A glutamine sits among leucine and isoleucine side chains on a helix of cyclic pyranopterin monophosphate synthase from Campylobacter jejuni, a polar point on an otherwise greasy stretch of surface. This enzyme is the target, and the binder is an 86-residue minibinder. Every complex described here is a computer model, and every outcome is predicted from such models rather than measured.

The target sequence is: MKLSHLDEKNHPKMVDVSDKNITSRIATASGMIYMSQEAFDVIKNNTAKKGPVLQTAIIAAIMGAKKTSEIIPMCHPLMLSKVETNIVEFVKECAFKLIVTVKCEGKTGVEMEALSGVSIGLLTIYDMIKAIDKSMRITDIVLESKEGGKSGKFVRS

The starting binder is: QKIYNFGGVDLEELFKEIEKGDGEKMFFKYYAKLLDVLIEYLNDDDEEIRKLAEETIEAMAELKSGEITVEDLKKIIKKLIKQVNQ

Structure prediction before any mutation:
Amino acid sequence: MKLSHLDEKNHPKMVDVSDKNITSRIATASGMIYMSQEAFDVIKNNTAKKGPVLQTAIIAAIMGAKKTSEIIPMCHPLMLSKVETNIVEFVKECAFKLIVTVKCEGKTGVEMEALSGVSIGLLTIYDMIKAIDKSMRITDIVLESKEGGKSGKFVRS
Amino acid sequence: QKIYNFGGVDLEELFKEIEKGDGEKMFFKYYAKLLDVLIEYLNDDDEEIRKLAEETIEAMAELKSGEITVEDLKKIIKKLIKQVNQ
């Protein structure tokens, strides 16, 4: 009795097959921005002319993650449950690390949302400080971890 | 290594401080704290709160560019406070 045929006993649609594919998806990405001592101090002291740099970058990261499907071709729109952000300061290197974690209930992973959030957040830091330091370097945009998909859990070593 | 955490600001209390003075001066005095509040609301469980937070951020940018007045921004913030207090 196999269909050909998935027959009515296999009512994938009536048994909410779509619900069986919906899982909790989470991904974490990070990236670095390196700068001059002068630019670094302006950010730390919250004295940038364009306003609060780190808060603005966090807002941009959150909104960028939510809008990823508008920019990344073949990325489907998702309703993101949470976009968490952390910024870590590296005093000796005059650098900041932006960490973005995205969570969604859905059928596809959210690693592109996390990576896009990091990318847009770091670009926002660059934009707000570029008058002081045009030689800033955005580096090491990486996926740190993901879980919840069929491919299983990934954690960067 | 310092980890930055933003948030933990009460919007209604902040808005009361903003309303004590007049005009754009009070808004820019509290600009960073407004952003701290909005970072939290961008992740609120209520979709309408998230939407109003985005509108507030856009309005703050428009105020900085001179496209709207502080009174226009205050109206949007009042909607957000009302939705939060529901």
């Amino acid at each position: 009795m196999k269909l050909s045929h998935l027959d009515e006993k296999n009512h994938p649609k009536m048994v909410d097959v779509s619900d069986k594919n919906i899982t909790s998806r989470i991904a974490t990405a990070s990236g670095m921005i390196y700068m001059s001592q002068e630019a670094f101090d302006v950010i730390k002291n919250n004295t940038a002319k364009k306003g609060p740099v780190l808060q603005t970058a966090i807002i941009a990261a959150i909104m960028g993650a939510k809008k990823t499907s508008e920019i990344i071709p073949m990325c489907h729109p998702l309703m993101l449950s949470k976009v968490e952000t952390n910024i870590v300061e590296f005093v000796k290197e005059c650098a900041f690390k932006l960490i973005v974690t995205v969570k969604c209930e859905g059928k596809t992973g959210v690693e592109m949302e996390a990576l896009s959030g990091v990318s847009i957040g770091l670009l926002t830091i660059y934009d707000m400080i570029k008058a002081i330091d045009k030689s800033m370097r955005i580096t090491d945009i990486v996926l740190e971890s993901k879980e919840g998909g069929k491919s299983g859990k990934f954690v960067r070593s | 290594q310092k980890i930055y955490n933003f948030g933990g600001v009460d919007l209604e209390e902040l808005f009361k401080e903003i309303e004590k003075g007049d005009g754009e001066k009070m808004f820019f005095k509290y600009y960073a704290k407004l952003l701290d509040v909005l970072i939290e609301y961008l992740n609120d469980d209520d979709e309408e709160i998230r939407k109003l937070a985005e509108e507030t951020i856009e309005a703050m940018a428009e105020l900085k560019s001179g496209e709207i007045t502080v009174e226009d921004l205050k109206k949007i913030i009042k909607k957000l406070i009302k939705q939060v207090n529901q």

That glutamine is the target's Gln55, and it forms a hydrogen bond with Asp36 on the binder's second helix. The same helix lies against target Pro52, Ile58, Ile59 and Ile62, while the third helix reaches Ile59 and Met63. The binder's first strand pairs, backbone to backbone, with target Ile87 and Glu89. Each variant is made from the best design so far, the incumbent, and compared with it.

What happens on changing binder tyrosine 31 to glutamate? Computed binding goes down, and the starting design remains the incumbent. Both side chains rest against target Pro52, so the contact itself survives. A negative charge may be unwelcome beside this nonpolar ring, though the contacts alone do not establish the cause.

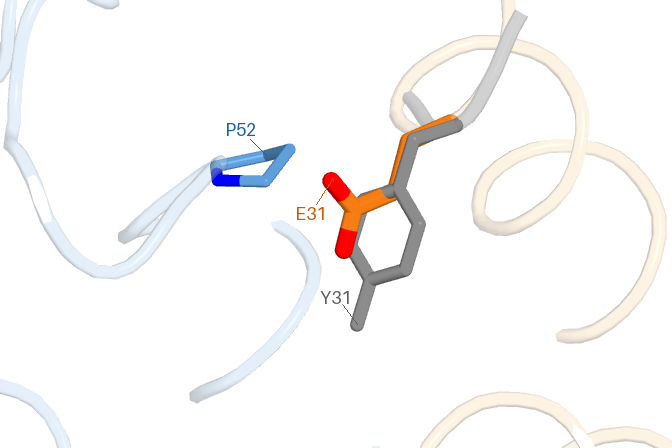
Binder tyrosine 31 to glutamate is shown beside target Pro52, with the old side chain gray, the new one orange and the target residue blue. The close-ups each come from a single predicted structure, whose polar contacts are dashed; some don't hold up in repeat predictions, and the text doesn't count them.

How does the binder respond to aspartate 36 to leucine? It underperforms by a wide margin in silico, and the edit is dropped. Aspartate hydrogen-bonds to target Gln55, which a leucine side chain cannot do. Losing that polar partner is a plausible cause, but the model cannot place the leucine reliably, so its contacts are unknown.

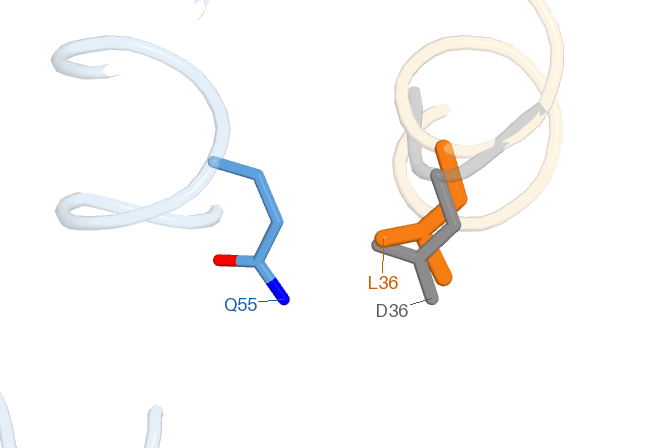
Binder aspartate 36 to leucine is shown with target Gln55.

On the binder's third helix, what comes of isoleucine 57 to lysine? This variant is expected to be a weaker binder, so the incumbent stays. Lysine still lies against target Ile59 and Met63, but it brings a charge and a long, flexible chain to a hydrophobic patch, which probably suits it poorly. Elsewhere, the binder loses hydrogen bonds to target Gln55 and to the backbone of target Lys50.

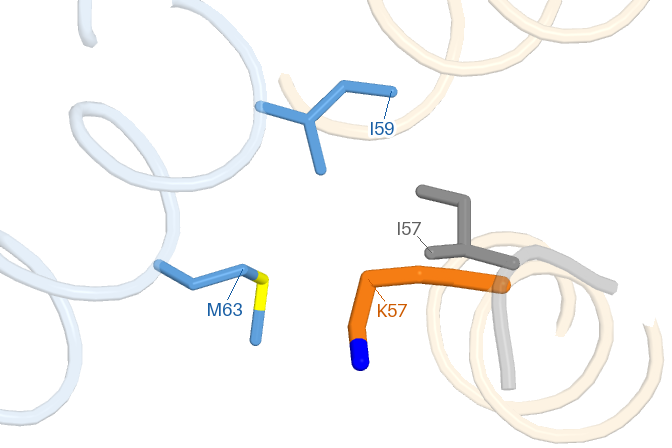
Binder isoleucine 57 to lysine is shown with target Ile59 and Met63.

And what of isoleucine 57 to valine at the same spot? Computed binding goes up slightly, and this variant becomes the incumbent. Valine keeps isoleucine's branch next to the backbone but is one carbon smaller. It holds on to target Ile59 and gives up Met63 in this model. The small gain may reflect an easier fit, since no added contact accounts for it.

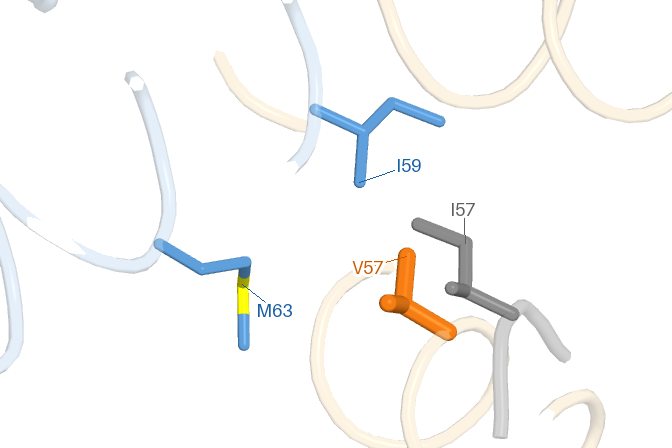
Binder isoleucine 57 to valine appears next to target Ile59 and Met63.

Where does valine 57 to methionine take the binder? Computed binding falls sharply, and valine is retained. Methionine meets target Ile59 just as valine does, so the local contacts do not explain so large a drop. Taken with the lysine result, it suggests that this position prefers a compact, branched side chain to a long, flexible one, even when the long one is hydrophobic.

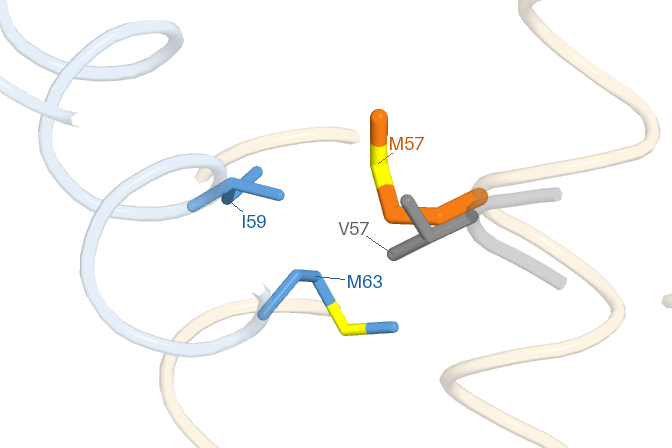
Binder valine 57 to methionine is drawn with target Ile59 and Met63.

What is the combined effect of binder aspartate 36 to glutamate, aspartate 44 to serine and lysine 51 to glutamate? The variant runs about level with the incumbent in silico and is not adopted. Glu36 keeps the hydrogen bond to target Gln55, and its longer chain also leans against that residue. Binder position 44 trades a glancing contact with target Ser81 for one with Lys82, and position 51 loses its faint touch on target Met79. The edits could each be neutral, or their effects could cancel.

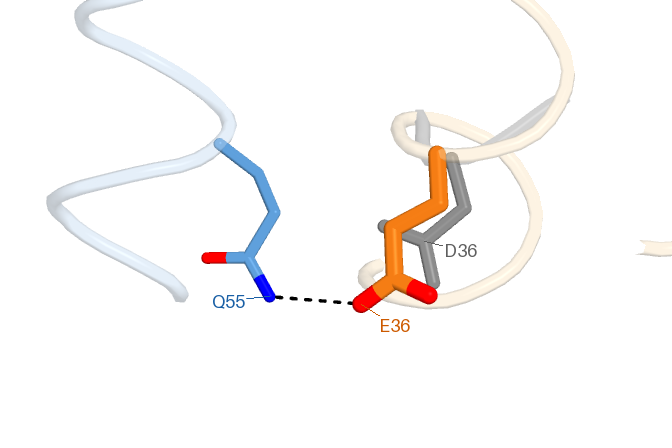
Binder aspartate 36 to glutamate is shown beside target Gln55.

At the binder's amino terminus, what does glutamine 1 to isoleucine do? Computed binding is essentially unchanged, and glutamine stays. It lies against target Val88 and Phe90, whereas isoleucine keeps only Val88. A more hydrophobic side chain brings no predicted benefit here, despite the nonpolar neighbors.

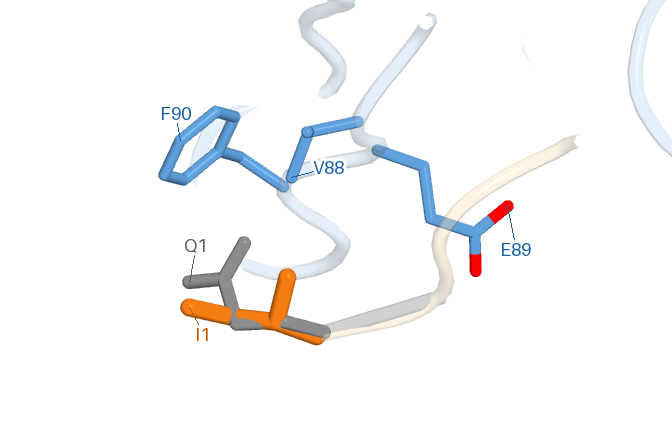
Binder glutamine 1 to isoleucine is shown with target Val88, Glu89 and Phe90.

How does the binder fare with glutamine 1 to asparagine and methionine 26 to glutamate? It is expected to bind about as well as the incumbent, and neither edit is kept. The shorter amide rests on target Glu89 and Phe90 instead of Val88 and Phe90, while binder position 26 has no lasting contact in either form. The first residue seems tolerant, as chain ends often are.

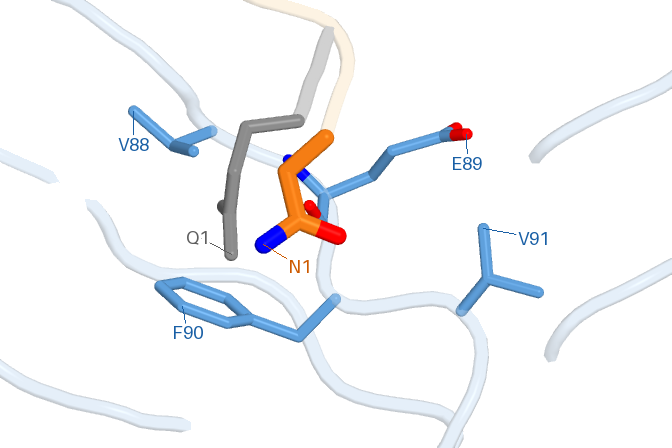
Binder glutamine 1 to asparagine appears with target Val88, Glu89, Phe90 and Val91.

In the binder's second helix, what follows from isoleucine 39 to tyrosine? The variant underperforms in silico and is set aside. Isoleucine nestles against target Gln55, Ile58 and Ile59. Tyrosine keeps Ile58 and reaches Ile62, but leaves the other two. The larger ring probably cannot settle into the space that the branched aliphatic side chain fills.

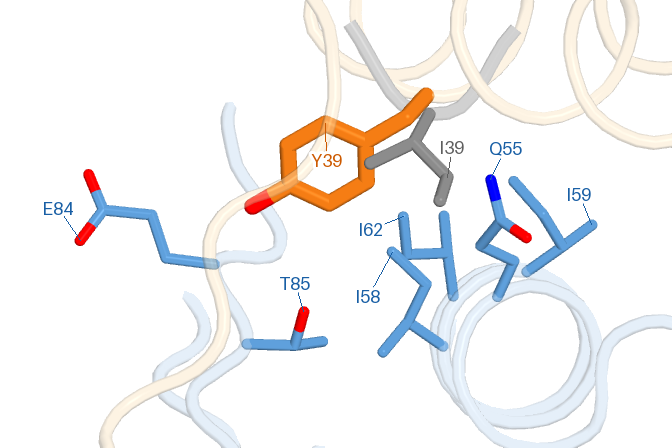
Binder isoleucine 39 to tyrosine is shown among target residues including Gln55, Ile58, Ile59 and Ile62.

What do binder valine 37 to alanine, alanine 61 to lysine and lysine 75 to alanine do together? Computed binding goes up, and all three pass into the new incumbent. None of these positions holds a steady contact with the target before or after, and binder Leu35 and Leu42 even lose some packing, so the contacts do not explain the gain. Alanine favors helices and might steady the binder's fold, but no single edit can be credited.

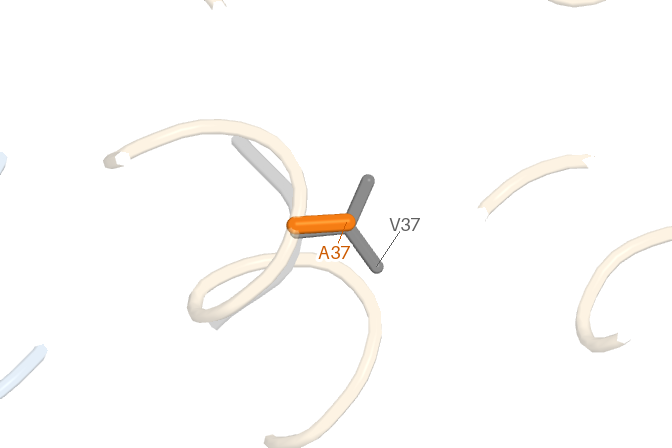
Binder valine 37 to alanine is shown, with no target residue near enough to draw.

On the binder's first strand, what results from isoleucine 3 to histidine? Computed binding holds about steady, and the incumbent keeps isoleucine. That side chain only grazes target Asn86, Ile87 and Val88, while histidine hydrogen-bonds to Asn86 and sits against Val88. The new bond may do little more than repay the cost of taking polar groups out of water.

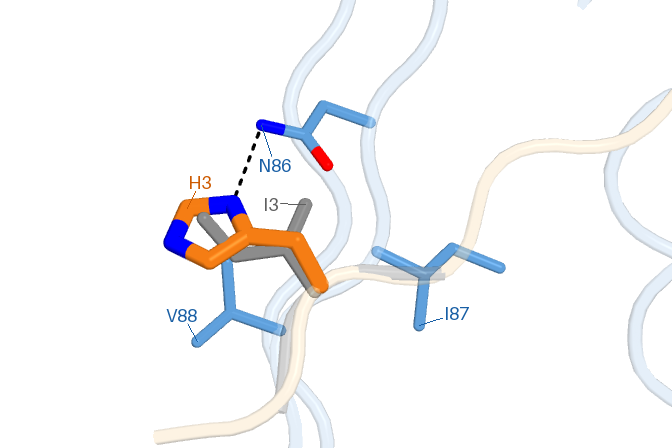
Binder isoleucine 3 to histidine is drawn with target Asn86, Ile87 and Val88.

What if the binder takes lysine 2 to tyrosine, asparagine 43 to glutamate and glutamate 47 to methionine? It is expected to be a much weaker binder, and the edits are discarded. Tyr2 preserves the backbone pairing with target Glu89. Glu43 forms a salt bridge with target Lys82 but lacks asparagine's hydrogen bonds to Lys82 and the Val83 backbone, and Met47 only brushes target Met79, where glutamate sits snugly. Salt bridges from binder Asp45 to target Lys82 and from binder Glu58 to target Lys67 also vanish. Disruption of this polar network is a likely cause, though the blame cannot be divided among the edits.

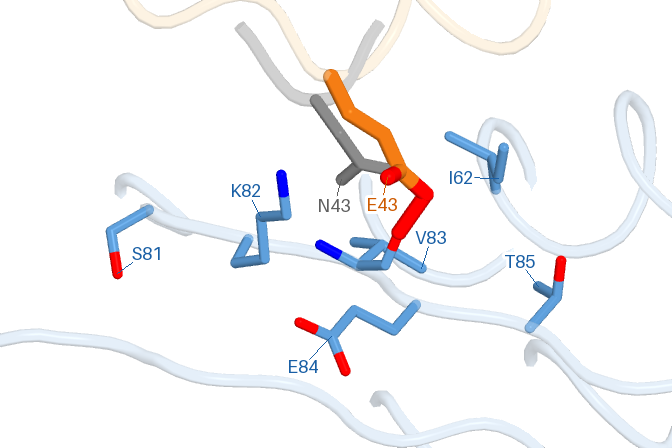
Binder asparagine 43 to glutamate is shown with target Ile62 and the stretch from Ser81 to Thr85.

Back beside target Pro52, how does binder tyrosine 31 to lysine compare? It roughly matches the incumbent in silico, so tyrosine stays. Lysine hardly reaches the proline on which the aromatic ring rests. That packing therefore looks dispensable, and the earlier loss with glutamate may owe more to its negative charge, although the two edits are made on different incumbents.

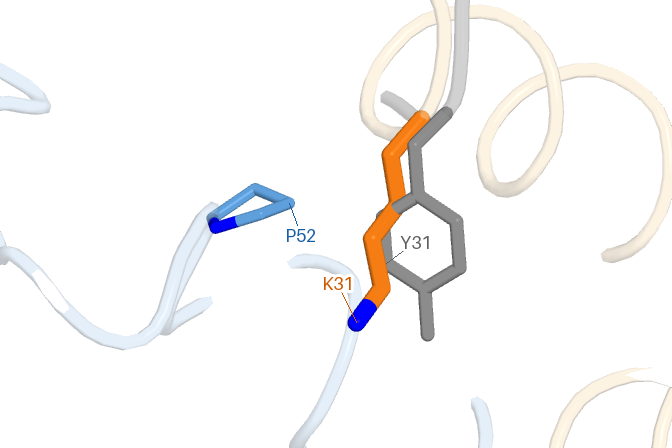
Binder tyrosine 31 to lysine appears beside target Pro52.

What comes of pairing binder alanine 37 to glutamine with asparagine 43 to aspartate? Computed binding goes down, and the incumbent stands. Position 37 stays clear of the target. Asp43 keeps asparagine's hydrogen bonds and packing with target Lys82 and Val83, and adds a salt bridge to Lys82, so these contacts offer no reason for the loss. Partly burying a charge may be costly, or the edit at position 37 may be responsible.

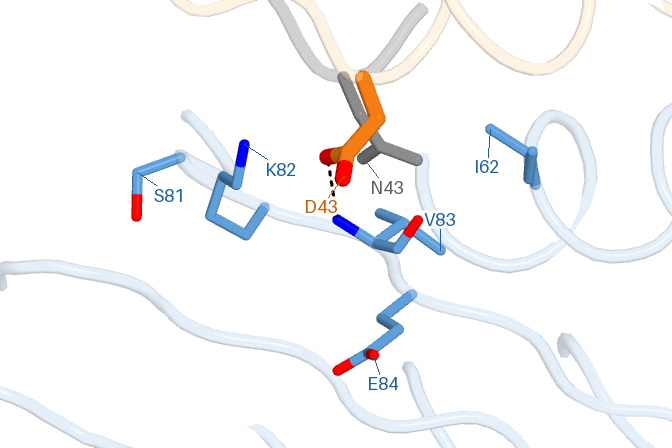
Binder asparagine 43 to aspartate is drawn with target Ile62, Ser81, Lys82, Val83 and Glu84.

How does the binder respond to phenylalanine 28 to asparagine together with aspartate 36 to glutamate? It outperforms the incumbent in silico and takes its place. In the preceding model, Asp36 only skims target Gln55, whereas Glu36 both hydrogen-bonds to it and lies against it. Binder Leu35 also regains target Ile59, and position 28 makes no lasting contact either way. Glutamate's extra reach is an appealing explanation, but the same edit brings no gain in its earlier combination, so the credit belongs to the pair.

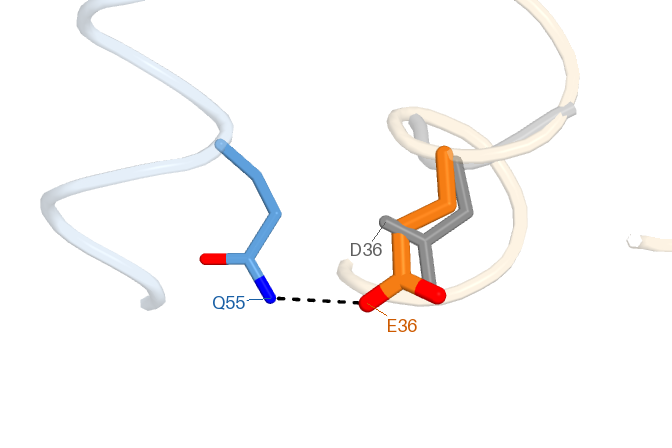
Binder aspartate 36 to glutamate is drawn next to target Gln55.

What is the effect of binder asparagine 5 to lysine, serine 65 to glycine and glutamine 83 to lysine? The variant is expected to be a weaker binder and is not kept. Position 5 goes from grazing target Thr85 and Asn86 to grazing only Asn86, and the other two have no steady hold on the target. Elsewhere, binder Ile39 loses target Ile59, and binder Asn43 and Asp45 lose polar bonds to target Lys82. Glycine may loosen the third helix, but its effect is not isolated.

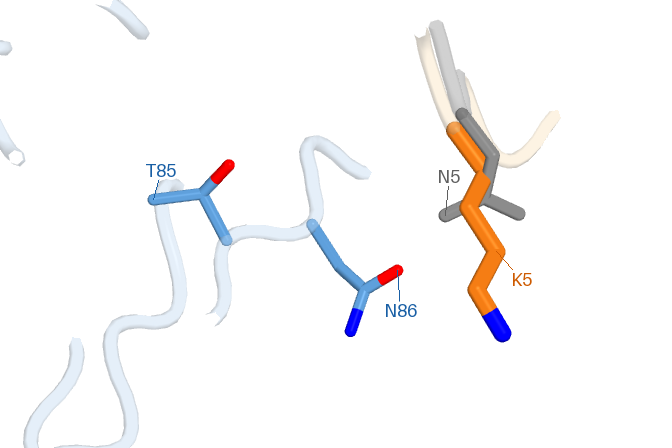
Binder asparagine 5 to lysine is shown with target Thr85 and Asn86.

The best design overall carries phenylalanine 28 to asparagine, aspartate 36 to glutamate, valine 37 to alanine, isoleucine 57 to valine, alanine 61 to lysine and lysine 75 to alanine. It is expected to be a much stronger binder than the starting design, and its interface is modeled with confidence.

Its sequence is: QKIYNFGGVDLEELFKEIEKGDGEKMFNKYYAKLLEALIEYLNDDDEEIRKLAEETVEAMKELKSGEITVEDLKAIIKKLIKQVNQ

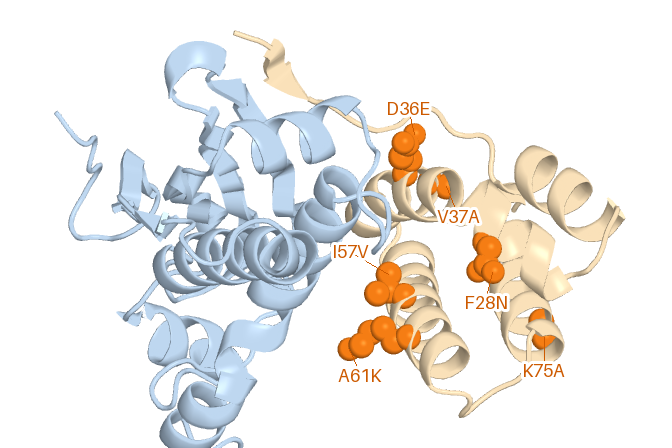
The whole final complex shows the target in pale blue and the binder in pale orange, with side chains that differ from the start as orange spheres.

Against this target, the predictions favor an aliphatic center with polar partners around it. Binder Leu35, Ile39, Leu42 and Val57 cover the patch formed by target Ile58, Ile59, Ile62 and Met63. Compact, branched side chains do best at positions 39 and 57, so tyrosine at the former and lysine or methionine at the latter are choices to avoid. Position 36 favors a hydrogen-bonding partner for target Gln55, such as glutamate, and fares badly with leucine. Position 43 is best left as asparagine against target Lys82 and Val83, since both variants with an acid there lose ground, albeit alongside other edits.

Around this center, the favored model pairs binder Lys2 and Tyr4 with the target strand at Glu89 and Ile87, and sets binder Asp45, Glu54 and Glu58 against target Lys82, Lys66 and Lys67, respectively. Binder positions 1 and 3 tolerate the replacements tried, and position 31 accepts tyrosine or lysine but disfavors glutamate. Positions away from the interface also deserve attention, because computed binding can rise without a new contact and stay flat despite a new hydrogen bond.